Interviewer: The target is a bacterial putative restriction endonuclease domain-containing protein.

Target sequence: MGLDLRITDMAGARPEHSAVIVNFVSAIREQLFQSTCYVFSDNVQYKWNTKDGEEKIVIPDASINCRVKARKGNSFFDIPRFVMEVLSPSTEQYDRGEKMELYRQQEVDEYWIVDWEERKVEIYNLDYDEKQEPQYYLWKVVTEKNKEDLKIVHFQNLQITFEKLFAEIDLV

Starting minibinder sequence: NPGGEDSEEDEYERKKELPKLMIVLVKLLIKAVQLEEALAEAISNGDGKKAREAAEELIETKIAIVETIIQILEVLAQ

Folding the sequences together gives this model.
């Protein structure tokens, strides 16, 4: 065993975090056969230029990208319609701060923040202010109490139930 | 656009433009009403600084309204 144990321990996410990603990707991928859109898990990076000319690199926990053939090398440069981030203690401030701001500026249509501990989905939709600047508004918070409200607003033909999203995560 | 780029995504993006501009226009109109109320209040209170600030922002907002209407008309003319 030649690996530094500190690095190995620090890199591990909770299995429940990964299980939510797998549940989402599996359910959505099954519905995208023969589509120009594809769903990706947490191993695909996007490279975008900000208004300041700075290059930003992000790896969403899940994304739905409808311009997959425009890839250059190992990175996507186009904007996915949808991004999901599953919270962890180490990343929550990024998911609600810097990442959310980046997705807003790049005009990602729909952004989910998923809390696997509380089984809660915050659904943010893209809107625009009076200066035509993109902004997110919280469309809905979905929990066990209103689980029938769960939907991907910007994909009318894609469905995932609350039960499927959180399926069997307590077994991992 | 060579190579059969994703025409479905291009159409999706085009269809969003008019609804976006309509929402922006509504927000500008609301802001203009709010600024008219602020101007009237500042005048009634004798607050010349607030009155000038509201009047200036109202002019900018009315210009943005006209610019947004022009953009809507350009989209409709396509």
């Amino acid at each position: 065993m030649g690996l530094d144990l500190r690095i190995t321990d620090m890199a591990g996410a909770r299995p429940e975090h990964s299980a939510v990603i797998v549940n989402f990707v599996s359910a959505i991928r099954e519905q995208l056969f023969q589509s120009t859109c594809y769903v990706f898990s947490d191993n695909v990076q996007y490279k975008w230029n900000t208004k300041d000319g700075e290059e930003k690199i992000v790896i969403p926990d899940a994304s739905i990208n409808c311009r997959v053939k425009a890839r250059k090398g190992n990175s996507f440069f186009d904007i996915p319609r949808f991004v999901m981030e599953v919270l962890s203690p180490s990343t929550e401030q990024y998911d609600r701060g810097e990442k959310m701001e980046l997705y807003r500026q790049q005009e990602v249509d729909e952004y989910w923040i998923v809390d696997w501990e509380e089984r809660k989905v915050e659904i943010y939709n893209l809107d625009y202010d009076e200066k035509q600047e993109p902004q997110y508004y919280l469309w809905k918070v979905v929990t066990e109490k209103n689980k029938e409200d769960l939907k991907i607003v910007h994909f009318q033909n894609l469905q995932i139930t609350f039960e499927k999203l959180f399926a069997e995560i307590d077994l991992v | 656009n060579p190579g059969g780029e994703d025409s479905e995504e291009d159409e999706y993006e085009r269809k969003k433009e008019l609804p976006k501009l309509m929402i922006v226009l509504v927000k500008l109109l609301i802001k203009a009403v709010q600024l008219e109320e602020a101007l009237a209040e500042a005048i009634s209170n004798g607050d010349g600084k607030k009155a000038r600030e509201a009047a200036e922002e109202l002019i900018e907002t009315k210009i943005a309204i006209v610019e947004t209407i022009i953009q809507i008309l350009e989209v409709l003319a396509q």

Designer: All the structures and outcomes here are computational predictions about the interface, not measurements.

Interviewer: The first round makes the binder mutations D6F, in the opening loop, and D10Q, in helix 1. What happens?

Designer: The modelled interaction gets weaker. Binder D10 forms a salt bridge with target R67, and D6 grazes the same arginine, but neither replacement holds a contact. Binder E8 also loses its hydrogen bond to target T36. Removing negative charge beside an arginine is a plausible cause.

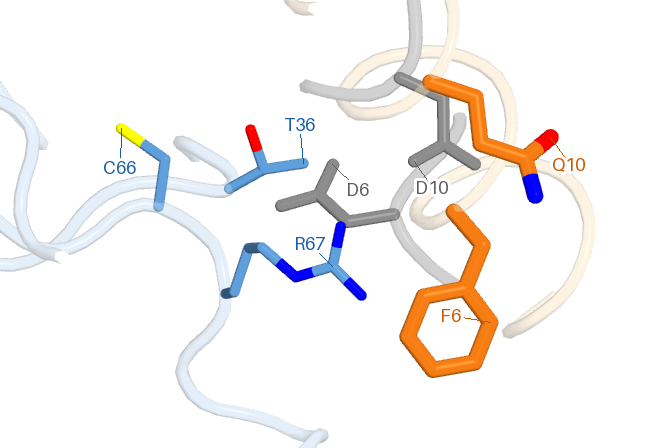
D6F and D10Q near target T36, C66 and R67, with old side chains gray, new ones orange and target residues blue. In every panel, a dashed line is a polar contact in that particular model; the text counts only contacts that most of the models share.

Interviewer: What about E9F with K27N, both in helix 1?

Designer: The calculation strongly disfavors them, and the binder can no longer be placed reliably. In the starting design, E9 pairs with target R81 and lies against C66 and R67. Binder K27 pairs with target D127 and hydrogen-bonds to the backbone of Y128. Both charges go at once, so either loss could be responsible.

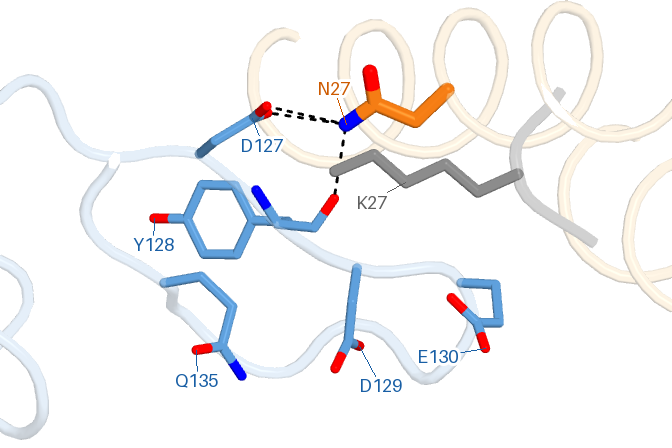
K27N beside target D127, Y128, D129 and E130.

Interviewer: How do I23S and E41Q, in the same helix, fare?

Designer: The modelled interaction gets stronger, and this becomes the running best. Binder I23 only brushes target D127, whereas serine hydrogen-bonds to it, and binder K27 now also rests against target Y128. A small hydroxyl group probably suits that carboxylate better than a hydrocarbon does. Position 41 has no stable contact either way, so serine is the likelier contributor, though it isn't tested alone.

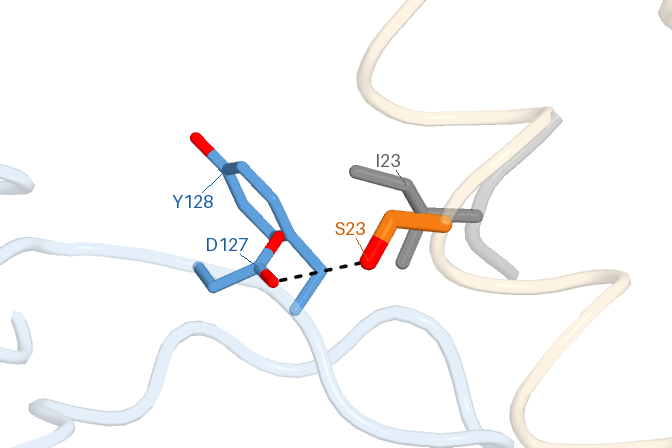
I23S with target D127 and Y128.

Interviewer: On that design, what do the charge reversals E9K and K27E do?

Designer: They make the modelled interaction much weaker, with no dependable binding arrangement. Lysine replaces the partner of target R81, and glutamate replaces the partner of target D127. In the old arrangement, both salt bridges would presumably turn into repulsions.

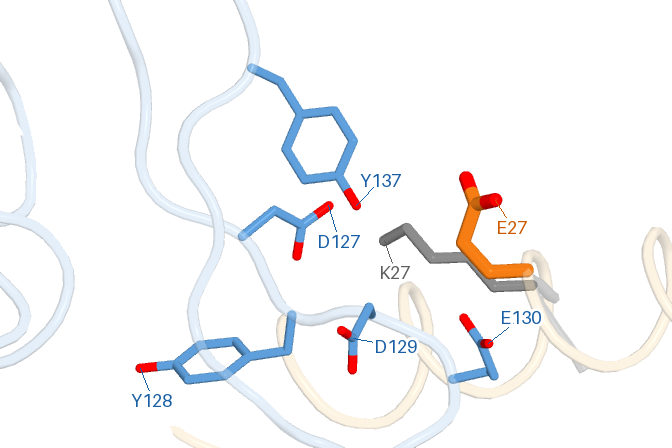
K27E laid onto the earlier design's pose, near target D127, Y128, D129 and E130.

Interviewer: And L21F with V24F, midway along helix 1?

Designer: That pair is heavily disfavored by the calculation. Binder V24 normally nestles against target E130 and Q132, while L21 just reaches Q132. A phenyl ring may be too large for the valine's space, but the variant's placement is too uncertain to show that.

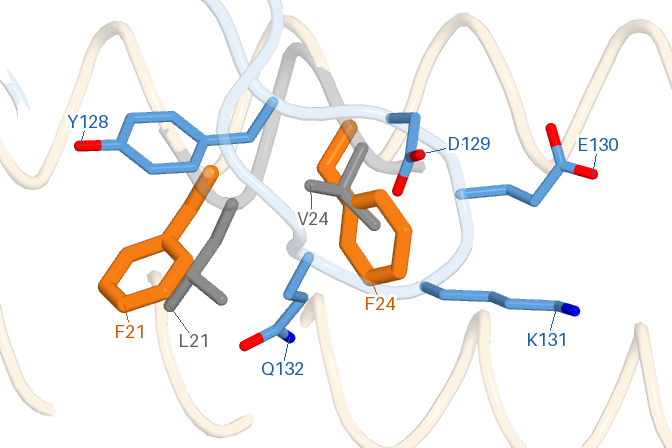
V24F and L21F alongside the target stretch from Y128 to Q132.

Interviewer: What comes of P19N and K31I, also in helix 1?

Designer: They are favored by the calculation, and both join the running best. Binder I31 still lies against target E130, although the lysine's salt bridge is gone. Position 19 makes no lasting contact, but replacing a proline may make the helix more regular. That would fit the changes elsewhere: binder E13 sheds its closeness to the like-charged target D109 and pairs with R67, binder K16 hydrogen-bonds to the backbone of target E107, and binder K20 reaches target Q132. Binder K27 loses touch with target E130. The two mutations' contributions can't be separated.

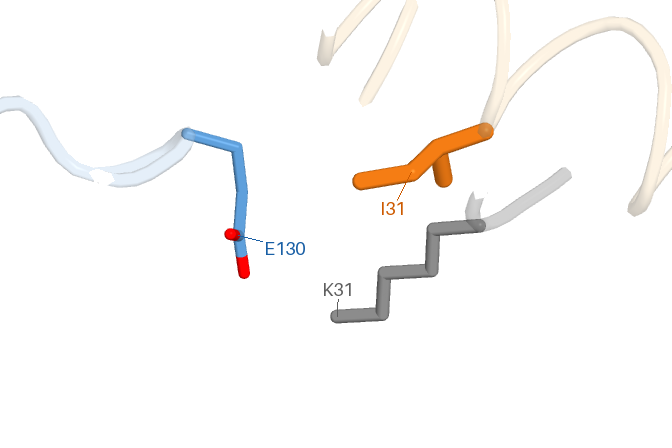
K31I next to target E130.

Interviewer: Suppose the loop takes D6S and helix 1 takes K20V?

Designer: Then the modelled interaction gets far weaker. In the running best, D6 has a salt bridge to target R67, which serine hardly reaches. Binder K20 spans target Y128 and Q132, while the shorter valine meets only Y128. Binder E13 also loses its bridge to R67, and binder Y12 its close fit against target D109. Lost charge and lost reach may both matter.

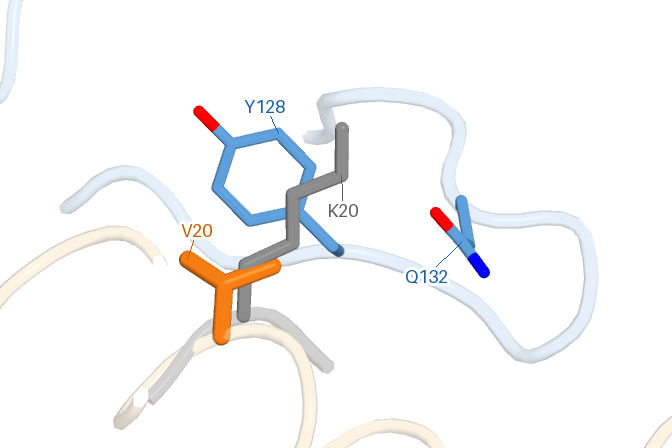
K20V with target Y128 and Q132.

Interviewer: How does the round with E13I and L28A in helix 1 go?

Designer: The calculation disfavors it. Isoleucine can't keep binder E13's salt bridge to target R67, and alanine only skims target E130, where leucine sits snugly. Binder K27 regains contact with E130, apparently without making up the difference.

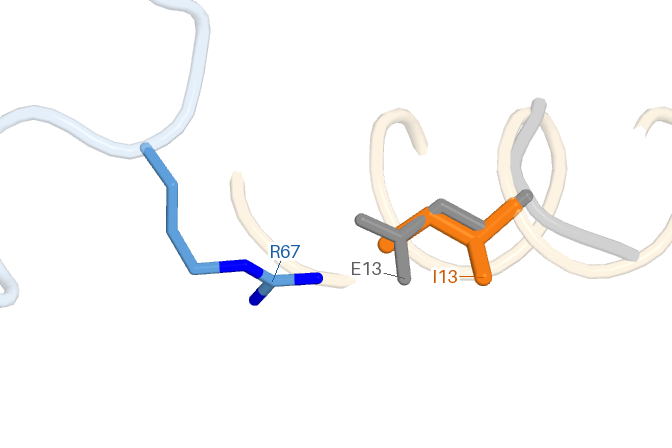
E13I and target R67.

Interviewer: What about L28F, together with E5S in the loop?

Designer: The modelled interaction weakens sharply. Binder E5 lies along target K69 and forms a salt bridge with it, whereas serine only grazes K69 and T36. The bridge from binder E13 to target R67 disappears too. Binder F28 still rests on target E130, so the contacts point toward the lost charge pairs, without clearing the larger ring.

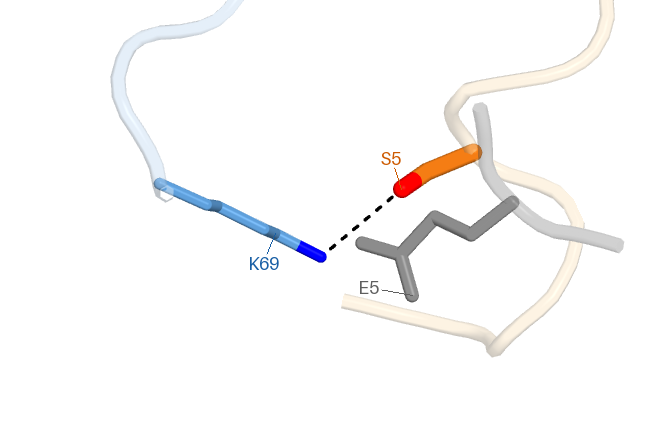
E5S beside target K69.

Interviewer: Next come D10N in helix 1 and K50A in helix 2. What is the result?

Designer: The modelled interaction is essentially unchanged, and the running best stays as it is. Binder N10 hydrogen-bonds to target R67 in place of the salt bridge, and position 50 has no regular contact with either side chain. This suggests position 10 can spare its charge if a polar group of similar length still meets the arginine.

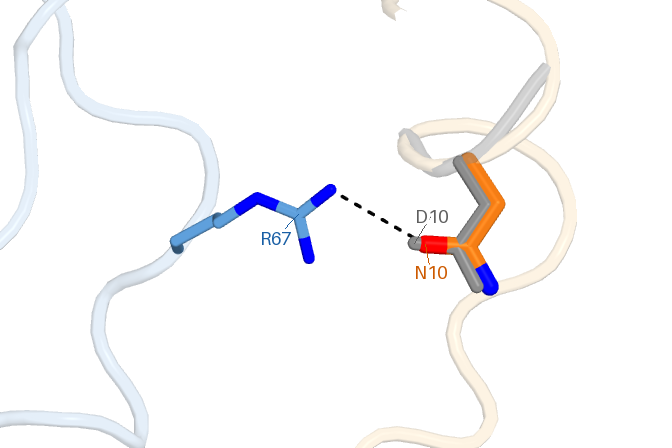
D10N with target R67.

Interviewer: And two valines in helix 1, K16V and S23V?

Designer: They are strongly disfavored by the calculation, which finds no trustworthy placement. Binder K16 normally pairs with target D109 and donates a hydrogen bond to the E107 backbone, while binder S23 bonds to target D127. A valine side chain can do none of this, which probably leaves those oxygens without partners.

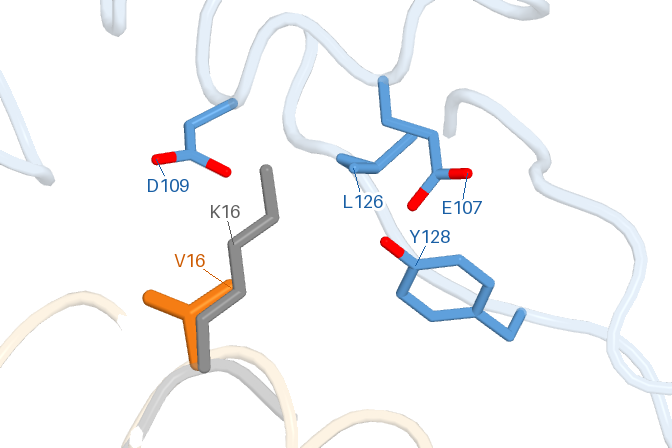
K16V superimposed on the earlier design's pose, with target E107, D109, L126 and Y128.

Interviewer: What happens with K16E and I31K, which restores the original lysine?

Designer: The modelled interaction gets weaker. Binder K31 recovers its salt bridge to target E130, but E16 gives up the lysine's bonds and puts a negative charge near target D109. That repulsion is a likely cause, although undoing K31I may contribute.

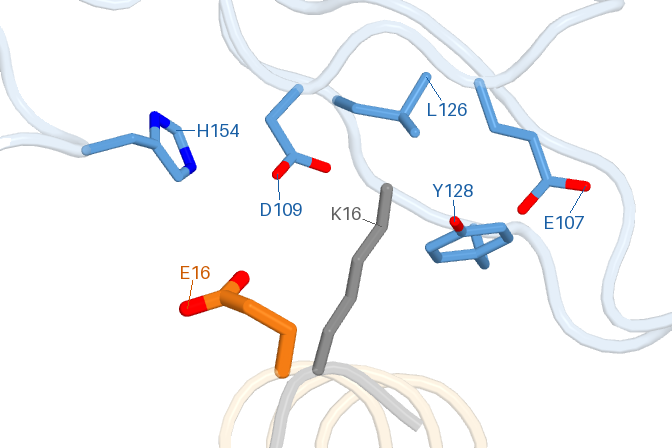
K16E among target E107, D109, L126, Y128 and H154.

Interviewer: L21F returns, now with E8D near the start of helix 1. How does it do?

Designer: The calculation has no real preference, so neither mutation is kept. Binder D8 loses a marginal touch on target T36, and F21 settles against target Q132 with no net gain. Since F21 is tolerated here, V24F looks like the main problem in the earlier pair, though the surrounding design differs.

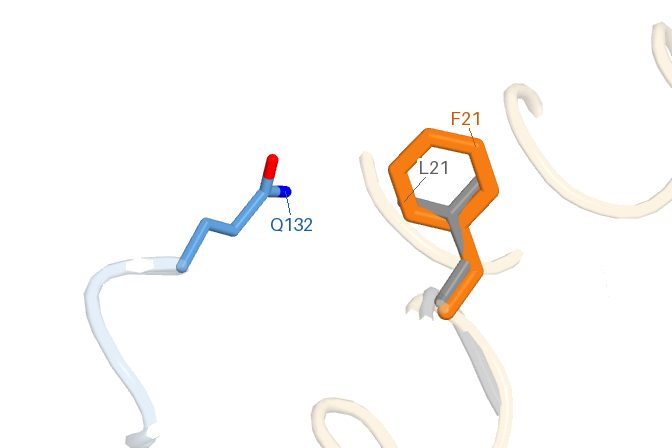
L21F next to target Q132.

Interviewer: What about K20R and K27R, which keep both positive charges?

Designer: The modelled interaction becomes much weaker, and the contacts don't explain why. Binder R20 stays against target Y128 and hydrogen-bonds to Q132. Binder R27 keeps the bonds to target D127 and the Y128 backbone, and adds contact with E130. Preserving charge appears insufficient for at least one of these positions.

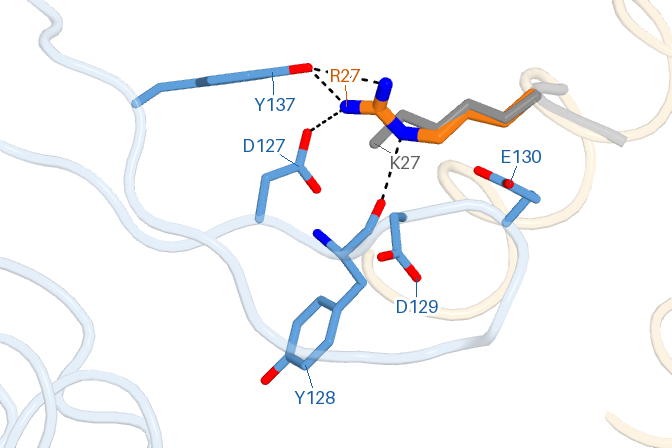
K27R with target D127, Y128, D129, E130 and Y137.

Interviewer: How do D6Q in the loop and Y12N in helix 1 turn out?

Designer: They are disfavored by the calculation. Binder Y12 lays its ring against target R81 and D109 and hydrogen-bonds to D109, while the short asparagine scarcely reaches R81. Binder Q6 also gives up the salt bridge to target R67, so both mutations remove something plausibly useful.

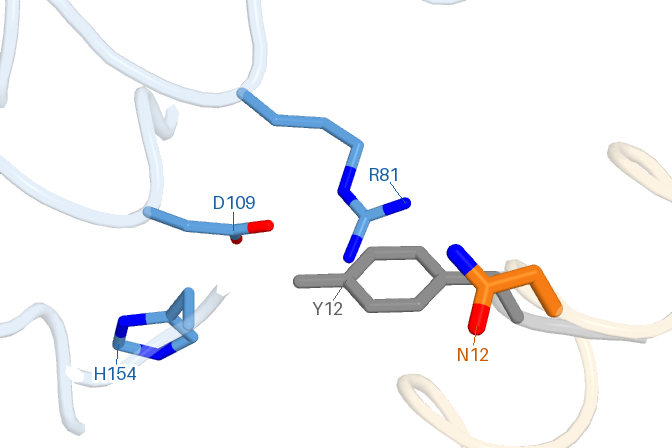
Y12N near target R81, D109 and H154.

Interviewer: And the helix 1 neighbours K20Q and L21I?

Designer: With those, the modelled interaction gets far weaker. Binder Q20 stays on target Y128 and even hydrogen-bonds to it, but neither new residue holds target Q132. Binder Y12 also loses its close fit against target D109, and binder K16 its bond to the target E107 backbone. As with K20V, the losses spread along the helix, suggesting that K20 helps seat it.

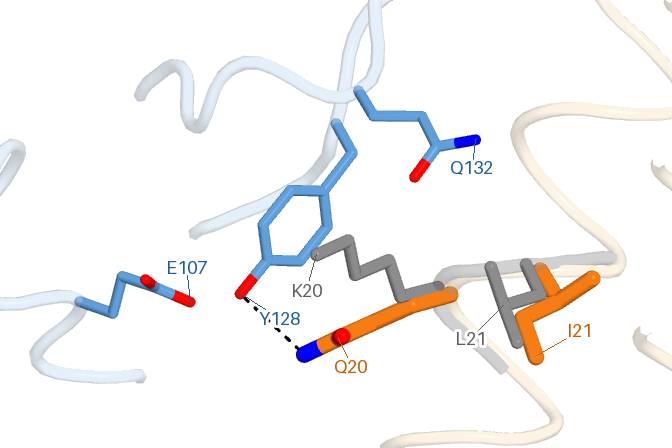
K20Q and L21I with target E107, Y128 and Q132.

Interviewer: What does D10E with Y12M, early in helix 1, give?

Designer: A weaker modelled interaction. Binder E10 keeps its charge but loses target R67, perhaps because it is longer, and binder D6 loses its bridge there too. Methionine lies against target C66 and R81 but lacks the tyrosine's hydrogen bond to target D109. Either mutation could account for the result.

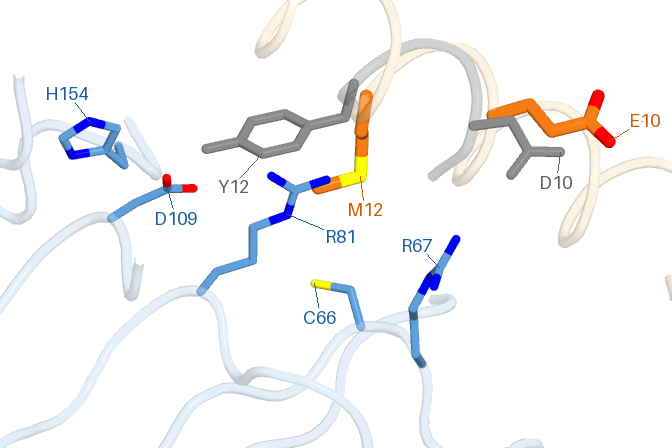
Y12M and D10E near target C66, R67, R81 and D109.

Interviewer: How about K20R combined with K27E?

Designer: The calculation strongly disfavors it and leaves the binding arrangement unresolved. Glutamate would face target D127 and D129, the acidic residues that binder K27 normally meets. Repulsion would fit both rounds containing K27E, but both rounds containing K20R also fare badly, so neither mutation can be singled out.

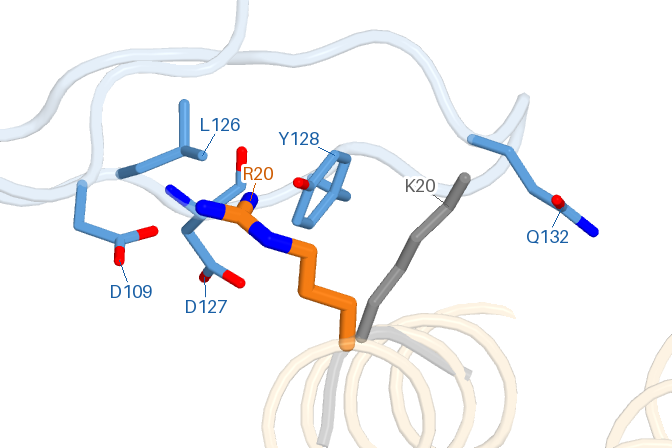
K20R laid onto the earlier design's pose, with target D127, Y128 and Q132.

Interviewer: Which design comes out best overall?

Designer: The one from round six, carrying P19N, I23S, K31I and E41Q. Its modelled interaction is much stronger than the starting design's, and its interface is predicted with confidence.

Final sequence: NPGGEDSEEDEYERKKELNKLMSVLVKLLIIAVQLEEALAQAISNGDGKKAREAAEELIETKIAIVETIIQILEVLAQ

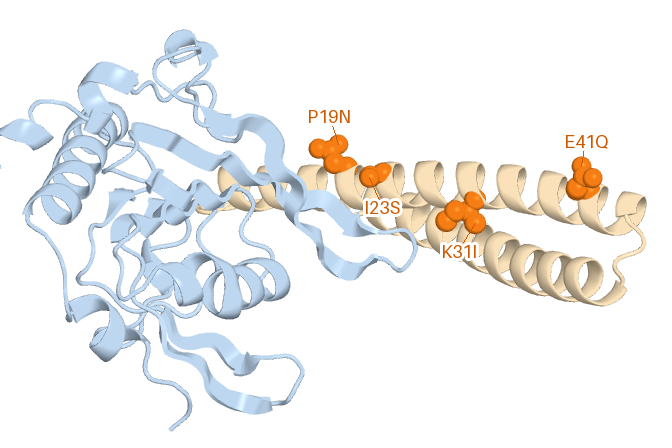
The whole final complex, with the target pale blue, the binder pale orange and side chains that differ from the start as orange spheres.

Interviewer: So what does this target want from a binder?

Designer: The predictions favor one long helical face whose chemistry changes to match the target, with helix 2 adding a hydrogen bond from Q71 to target Q132. Because the mutations come in pairs, the preferences at single positions are inferences.

At the binder's N-terminal end, they favor acids facing the target's basic patch: E5 for K69, E9 for R81, and D6, D10 and E13 for R67. Asparagine is tolerated at position 10. Tyrosine suits position 12, offering a ring to target R81 and a hydroxyl to D109.

Further along, the target turns acidic, and the predictions favor lysines: K16 for target D109, K27 for target D127, and K20 stretched across target Y128 and Q132. They also favor a small hydrogen-bond donor at binder position 23, and aliphatic side chains, V24, L28 and I31, around target E130. A helix without proline at position 19 may help.

They disfavor designs that strip acids from the basic patch's partners without keeping the contact, replace Y12, put a bulky ring at position 24, or markedly change the size of L28. Every variant that replaces K16, K20 or K27 is predicted to bind more weakly, even when arginine preserves the charge.